# Editing a nanobody against Hsp15

The target is the ribosome-associated heat shock protein Hsp15 (HslR) from Maricaulaceae, possibly just one domain of it.

Target sequence: MSDDAKDNAGVRIDIWLFRARFAKSRAVAAERIASGRIRLERQGQINPVRKPAQTVQPGDFLTLPLKSGPLRIEICALGTRRGPAAEAMALYRVVDIAGP

Starting nanobody, numbered sequentially along the chain: QVQLQESGGGLVMTGGSLRLSCAVSGRTFDIISVAWFRQAPGKEREFVSGMNLFLGITYSADSVKDRFTISRDKTKNTVYLQMNSLKPEDTAVYYCAASEEHTDFGIDKESEYDYWGQGTQVTVSS

Predicted structure:
Amino acid sequence: MSDDAKDNAGVRIDIWLFRARFAKSRAVAAERIASGRIRLERQGQINPVRKPAQTVQPGDFLTLPLKSGPLRIEICALGTRRGPAAEAMALYRVVDIAGP
Amino acid sequence: QVQLQESGGGLVMTGGSLRLSCAVSGRTFDIISVAWFRQAPGKEREFVSGMNLFLGITYSADSVKDRFTISRDKTKNTVYLQMNSLKPEDTAVYYCAASEEHTDFGIDKESEYDYWGQGTQVTVSS
Repeated sequence: MSDDAKDNAGVRIDIWLFRARFAKSRAVAAERIASGRIRLERQGQINPVRKPAQTVQPGDFLTLPLKSGPLRIEICALGTRRGPAAEAMALYRVVDIAGP
Repeated sequence: QVQLQESGGGLVMTGGSLRLSCAVSGRTFDIISVAWFRQAPGKEREFVSGMNLFLGITYSADSVKDRFTISRDKTKNTVYLQMNSLKPEDTAVYYCAASEEHTDFGIDKESEYDYWGQGTQVTVSS
């Protein structure tokens, strides 16, 4: 039972970006991931993400390469679906916004 | 089910100011991002300024970033474009566009926005 809960702790990053409304489809999410500019921070290690199947979990930090500059967010929840804007915003919190 | 209506356009002298309004109606609570685009005669439509309504992030094209400011009145479901120090090259039809997504990866791309207004004419005379 507990091992099953651990195995379900993560979700693919393409799905998560879609649920969080950072992409209108998983295909768009995959394109953004394939660019290699998203960074995943886990347990102090920061690595690029290039595969849409890469899993994310609560406590991970993502650095998103926005036009306005890098945005660092903490994943707070995985969600269960792509819900309305308020539900999507509850999946993460902004850690900092790096300006130009 | 989301409609956008621009207003505030008109004729203004070089150096003058105008404030454009984009009234958002329908399912307004689903809109995350709003942007202004413009199209001058004989030119492709181009990005002017955009805003993520929830993150508070704004971004403006280099040609206008010193002179134009995007803002929001949440109580009126209205986004504004304050245009100062207007030049003849600012003459264009200005369009409001909106998305139910964070558009911030490509805030300047038309493909990020699914809802569009019909536009308002701004003419800057010498």

Every structure and binding outcome here comes from computation, and none has been measured.

## D104E and I107S

Problem: The starting nanobody is the running best. In its CDR3, D104 rests on target L66 and shares a backbone hydrogen bond with target K67, which binder I107 also touches. Is the target predicted to be bound less tightly after D104E and I107S?

Solution: No, about equally tightly. E104 keeps L66 but loses the hydrogen bond, and S107 makes no lasting contact. Those links to K67 look dispensable, though shifts elsewhere may compensate. Neither edit is kept.

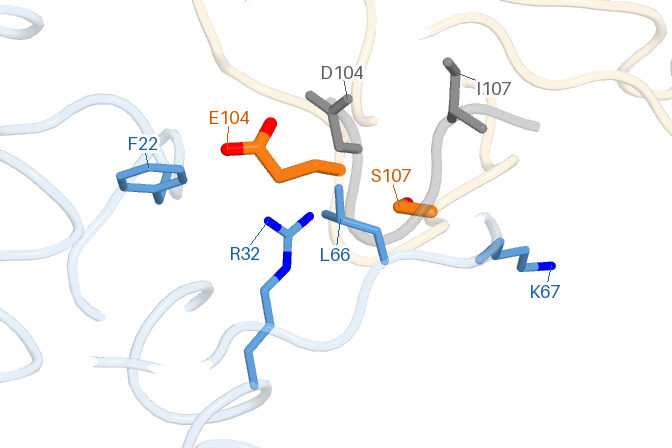
D104E and I107S near target F22, R32, L66 and K67, with old side chains in gray, new ones in orange and target residues in blue. Here and below, any dashes link polar atoms that lie close in one sampled model; the text counts only contacts that most of the models share.

## I57V

Problem: Binder I57, in CDR2, lies against target I97. How is predicted binding affected by I57V?

Solution: It isn't, really. The shorter valine touches target S68 instead, so the I97 contact seems replaceable. I57 stays.

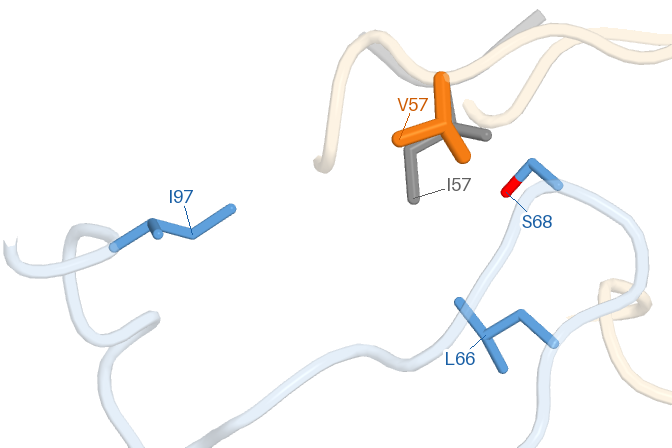
I57V with target L66, S68 and I97.

## Y59P and D104Y

Problem: Binder Y59, in CDR2, leans on target K67, while binder D104 meets L66 and the K67 backbone. Up, down or flat: where does predicted binding go with Y59P and D104Y?

Solution: Down. P59 loses touch with the target, and Y104 holds only L66. Proline may also disturb the binder's backbone, but either edit could be responsible. Both are dropped.

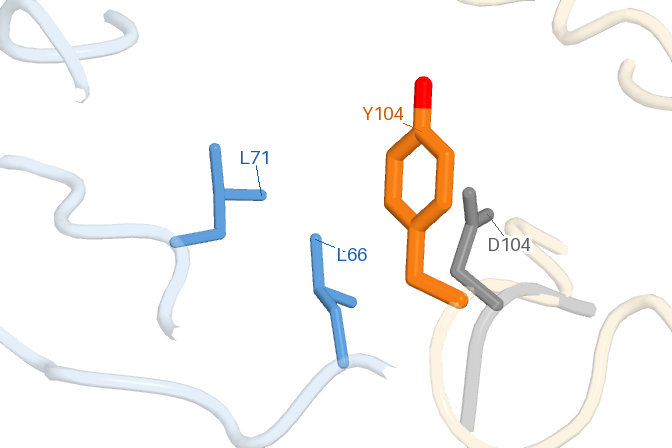
D104Y with target L66 and L71.

## F105I

Problem: Binder F105, in CDR3, nestles among target F22, R32, L64, P65 and L66. Would F105I be expected to make the binder better?

Solution: Probably not; it looks unchanged. Isoleucine reaches only R32 and P65, yet the lost packing has no clear cost. Perhaps a smaller hydrophobic side chain is enough here. F105 stays.

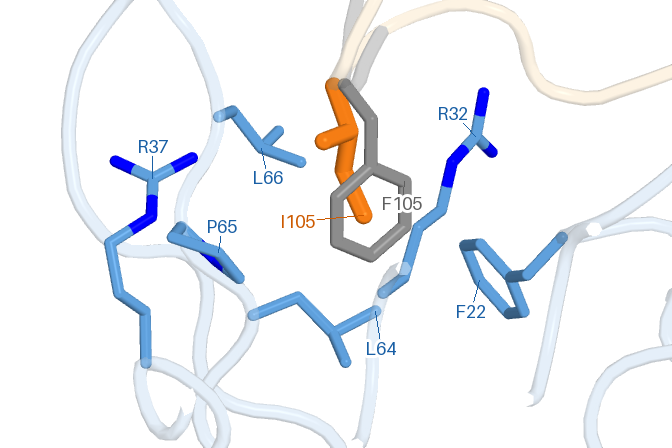
F105I with target F22, R32, R37, L64, P65 and L66.

## D30N

Problem: Binder D30, in CDR1, only grazes target P84 and A85. Will D30N loosen the predicted grip on the target?

Solution: No, it is about as tight. N30 settles against P84 and hydrogen-bonds to the A85 backbone, as its amide is equipped to do. These contacts may be too peripheral to matter, and the edit is left out.

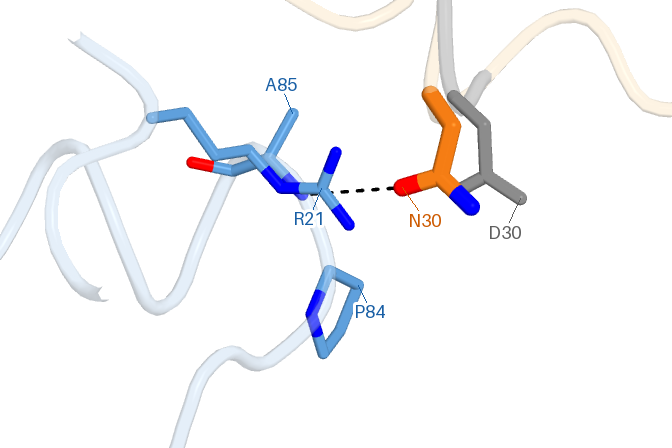
D30N with target R21, P84 and A85.

## Y59Q and F105Y

Problem: Binder Y59 lies along target K67, and binder F105 sits in the patch formed by target F22, R32 and L64 to L66. How is modelled binding affected by Y59Q and F105Y?

Solution: Negatively, and by a lot. Q59 still touches K67, and Y105 keeps its neighbors except L64, which hardly explains so large a drop. Losing the ring at 59 or pushing a hydroxyl into a greasy patch could each hurt. Both edits are rejected.

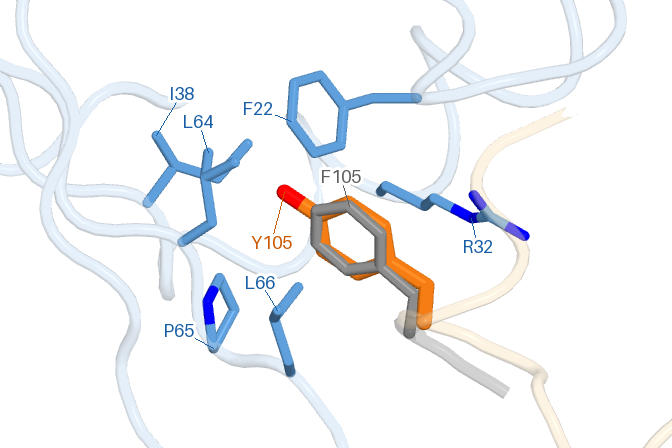
F105Y with target F22, R32, I38, L64, P65 and L66.

## F54L

Problem: Binder F54, in CDR2, rests on M89 in a target helix. Does F54L send predicted binding up, down or leave it flat?

Solution: Flat. Leucine meets M89 too, suggesting that the methionine needs no aromatic partner. The running best keeps F54.

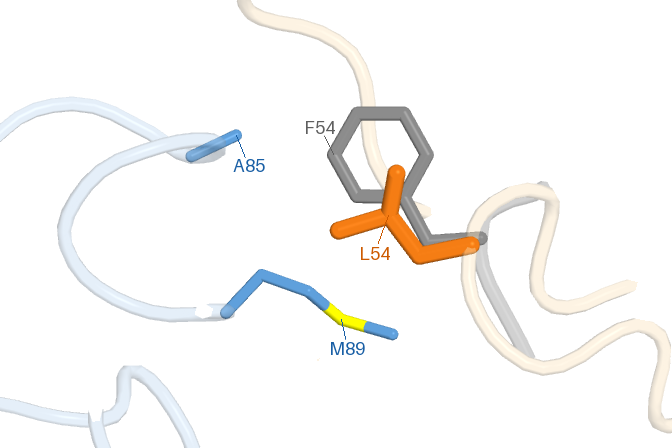
F54L with target A85 and M89.

## I32P

Problem: Binder I32, in CDR1, touches target R21 and A85. Would I32P improve predicted binding?

Solution: Probably not; it looks worse. Proline holds neither contact. It likely lacks isoleucine's reach, and its rigid ring may also reshape the loop. I32 stays.

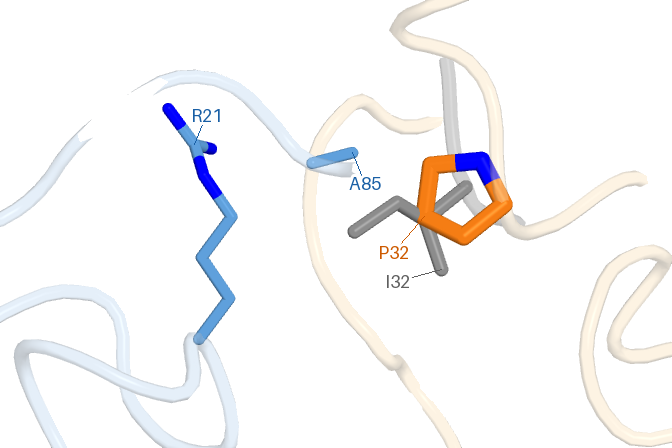
I32P with target R21 and A85.

## F54L and H102I

Problem: Binder F54 contacts target M89. Binder H102, in CDR3, lies against target R21 and F22, pairs backbones with R21 and hydrogen-bonds to target Y92. Should we expect weaker binding after F54L and H102I?

Solution: Yes, the predicted hold is weaker. L54 keeps M89, and I102 keeps R21 and F22, but its hydrocarbon side chain cannot hydrogen-bond to Y92. Since F54L alone is neutral, H102I is the likely cause. Neither is kept.

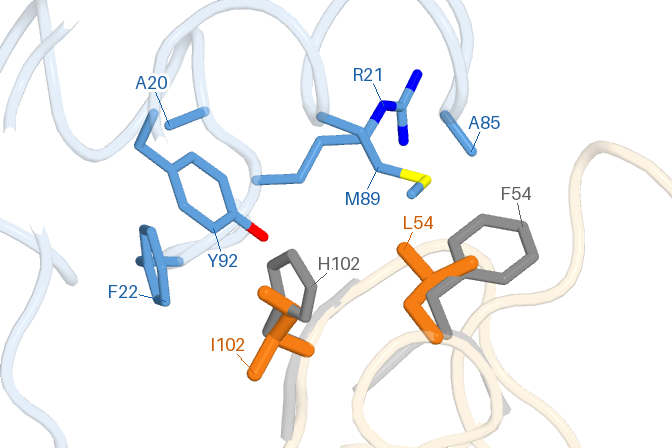
H102I and F54L with target A20, R21, F22, A85, M89 and Y92.

## F105E

Problem: Binder F105 covers target F22, L64, P65 and L66, alongside R32. What does F105E do to computed binding?

Solution: It weakens it. Glutamate touches only P65 and forms no salt bridge with R32. Isoleucine also sheds contacts here without a penalty, so the likelier trouble is a charge in a mostly nonpolar patch. F105 remains.

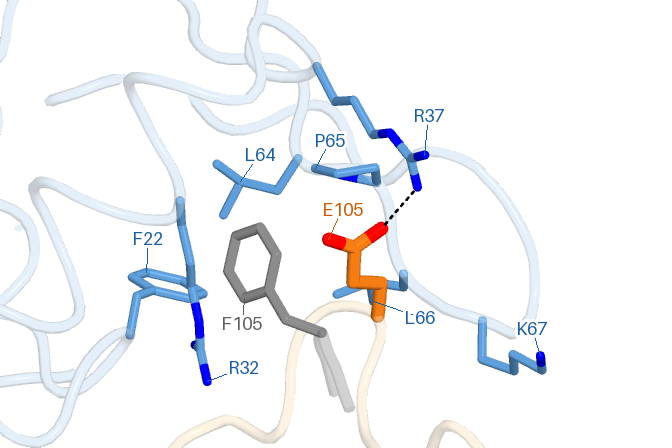
F105E with target F22, R32, R37, L64, P65, L66 and K67.

## S111D

Problem: Binder S111, in CDR3, hydrogen-bonds through its backbone to target K24. Up, down or flat: how does S111D affect predicted binding?

Solution: Flat. The backbone bond survives, and the new carboxylate finds no salt bridge, which may be why it adds nothing. The edit is set aside.

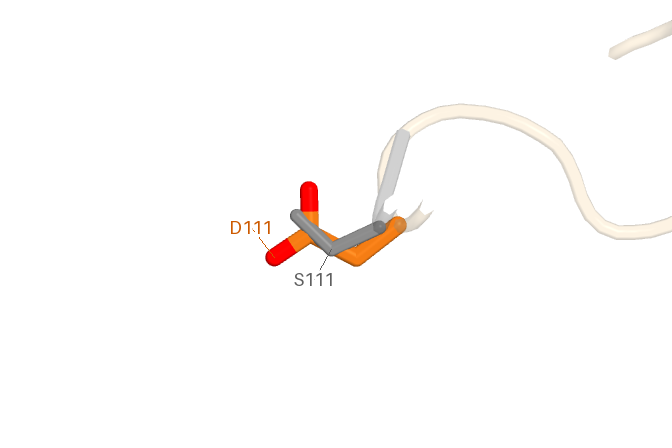
S111D, with no target residue near enough to be drawn.

## L55Y and D104N

Problem: Binder L55, in CDR2, brushes target L71, Y92, V94 and I97. Binder D104 contacts target L66 and the K67 backbone. Would L55Y and D104N make a better binder in the model?

Solution: Probably not; it looks worse. Y55 presses on Y92 and V94, and N104 on F22 and L66, while the K67 backbone bond and binder F105's contact with L66 disappear. The first design loses those too without harm, so the cause is unclear. Both edits are discarded.

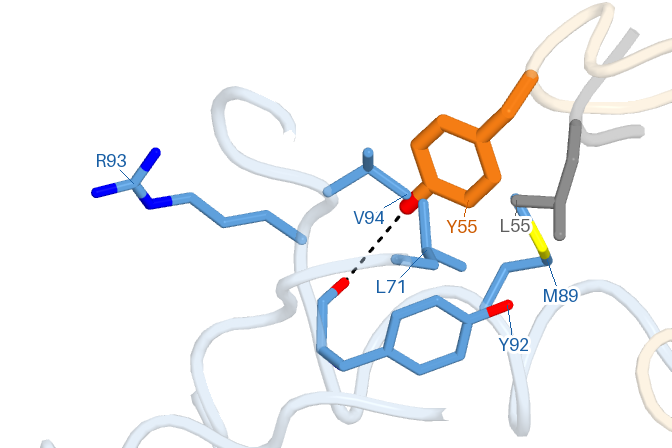
L55Y with target L71, M89, Y92, R93 and V94.

## S111H

Problem: Binder S111 reaches target K24 through its backbone. Is the target predicted to be held less tightly after S111H?

Solution: No, about equally tightly. H111 makes the same bond, and its larger ring apparently has nothing to engage. S111 stays.

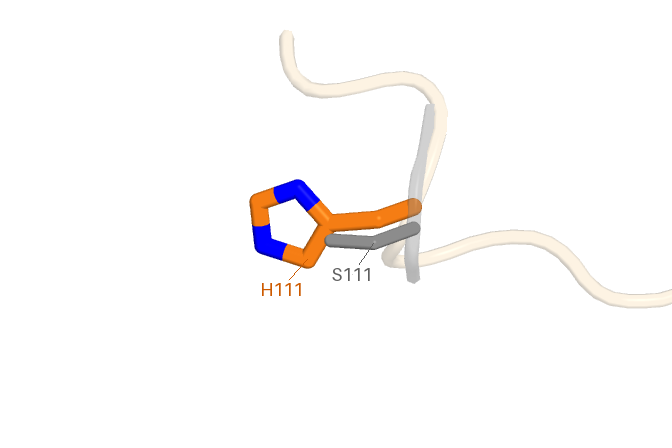
S111H, with no target residue within drawing range.

## S111T

Problem: Binder S111 has a small hydroxyl side chain and a backbone bond to target K24. How does expected binding respond to S111T?

Solution: It hardly moves. Threonine preserves the bond, as aspartate and histidine do, so the backbone seems to do the work here. The running best is still the starting nanobody.

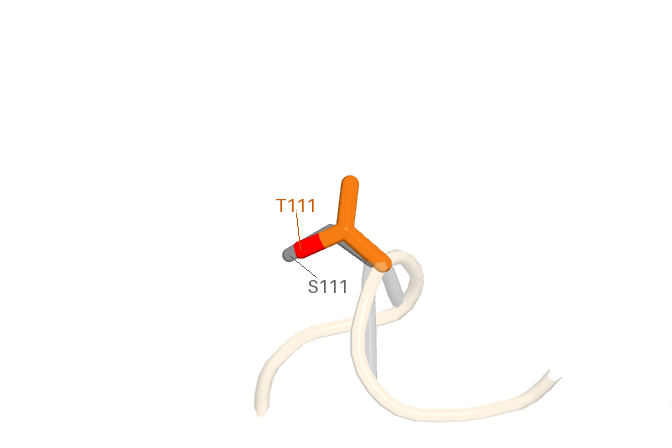
S111T, shown without target residues because none is close enough.

## H102Q and D104L

Problem: Binder H102 touches target R21 and F22 and hydrogen-bonds to Y92 and the R21 backbone. Binder D104 meets target L66 and the K67 backbone. Is predicted binding up, down or flat with H102Q and D104L?

Solution: Up. Q102 retains histidine's contacts and adds a hydrogen bond to the backbone of target A20. L104 gives up the K67 bond but offers L66 a hydrophobic partner. Binder L55 also settles onto target M89 and V94, and binder Y59 onto target S68. Either edit could drive the gain, and both enter the running best.

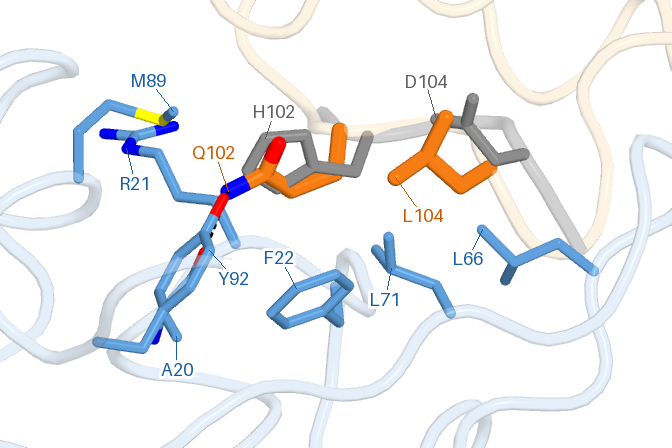
H102Q and D104L with target A20, R21, F22, L66, L71, M89 and Y92.

## Y59R

Problem: In the new running best, binder Y59 lies against target K67 and S68. Would Y59R be expected to help?

Solution: Probably not; it looks far worse. Arginine puts a positive charge beside K67, and repulsion is a likely cost, along with losing the ring's packing. Binder E101 also loses its salt bridge to target R21, and binder D108 its packing against K67. Y59 stays.

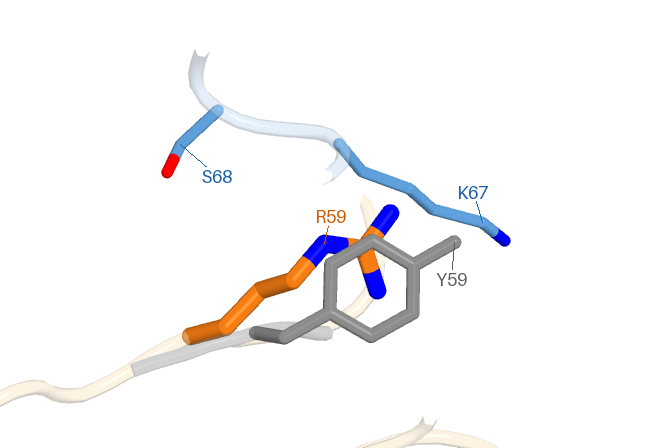
Y59R with target K67 and S68.

## K109E

Problem: Binder K109, in CDR3, has no stable contact with the target. Will predicted binding be less tight after K109E?

Solution: No, tighter. E109 forms a salt bridge with target R32, which binder E112 also engages. Reversing the charge plausibly turns an idle residue into a partner for this basic surface. The edit joins the running best.

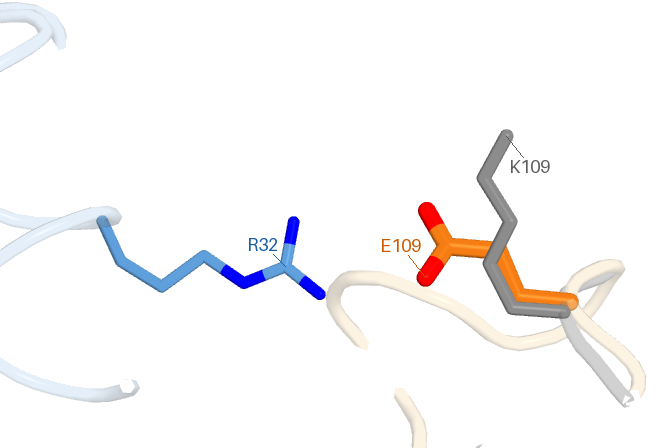
K109E with target R32.

## The resulting design

The best design overall carries H102Q, D104L and K109E. It is predicted to bind better than the start, with an interface modelled at moderate confidence.

Final sequence: QVQLQESGGGLVMTGGSLRLSCAVSGRTFDIISVAWFRQAPGKEREFVSGMNLFLGITYSADSVKDRFTISRDKTKNTVYLQMNSLKPEDTAVYYCAASEEQTLFGIDEESEYDYWGQGTQVTVSS

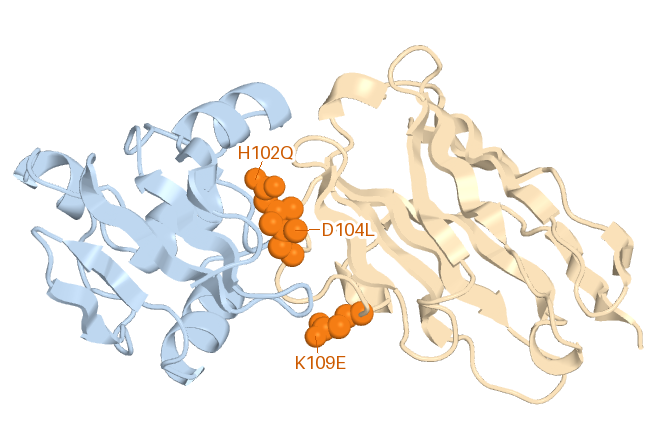
The whole final complex, with the target in pale blue, the binder in pale orange and the side chains that differ from the start as orange spheres.

## What this target wants

The predictions favor an acidic CDR3 facing the target's basic residues. Binder E101 pairs with R21 and R82, D108 with K67, E109 and E112 with R32, and D114 with K24. Placement matters: acid adds nothing at binder position 111, where the backbone makes the contact, and hurts at 105.

Among those charges, the models favor hydrophobic side chains. Phenylalanine or isoleucine suits binder position 105, by target P65 and R32. Binder L104 covers target F22 and L66, although its benefit is seen only together with Q102. Position 102 appears to need a polar side chain, such as glutamine or histidine, that can hydrogen-bond to target Y92.

Outside CDR3, the predictions favor keeping binder I32 against target R21 and A85, and binder Y59 against target K67. Every design replacing that tyrosine fares worse, though only arginine is tried alone. Binder positions 30, 54 and 57 tolerate conservative swaps. The clearest things to avoid are positive charge at 59, proline at 32 and negative charge at 105.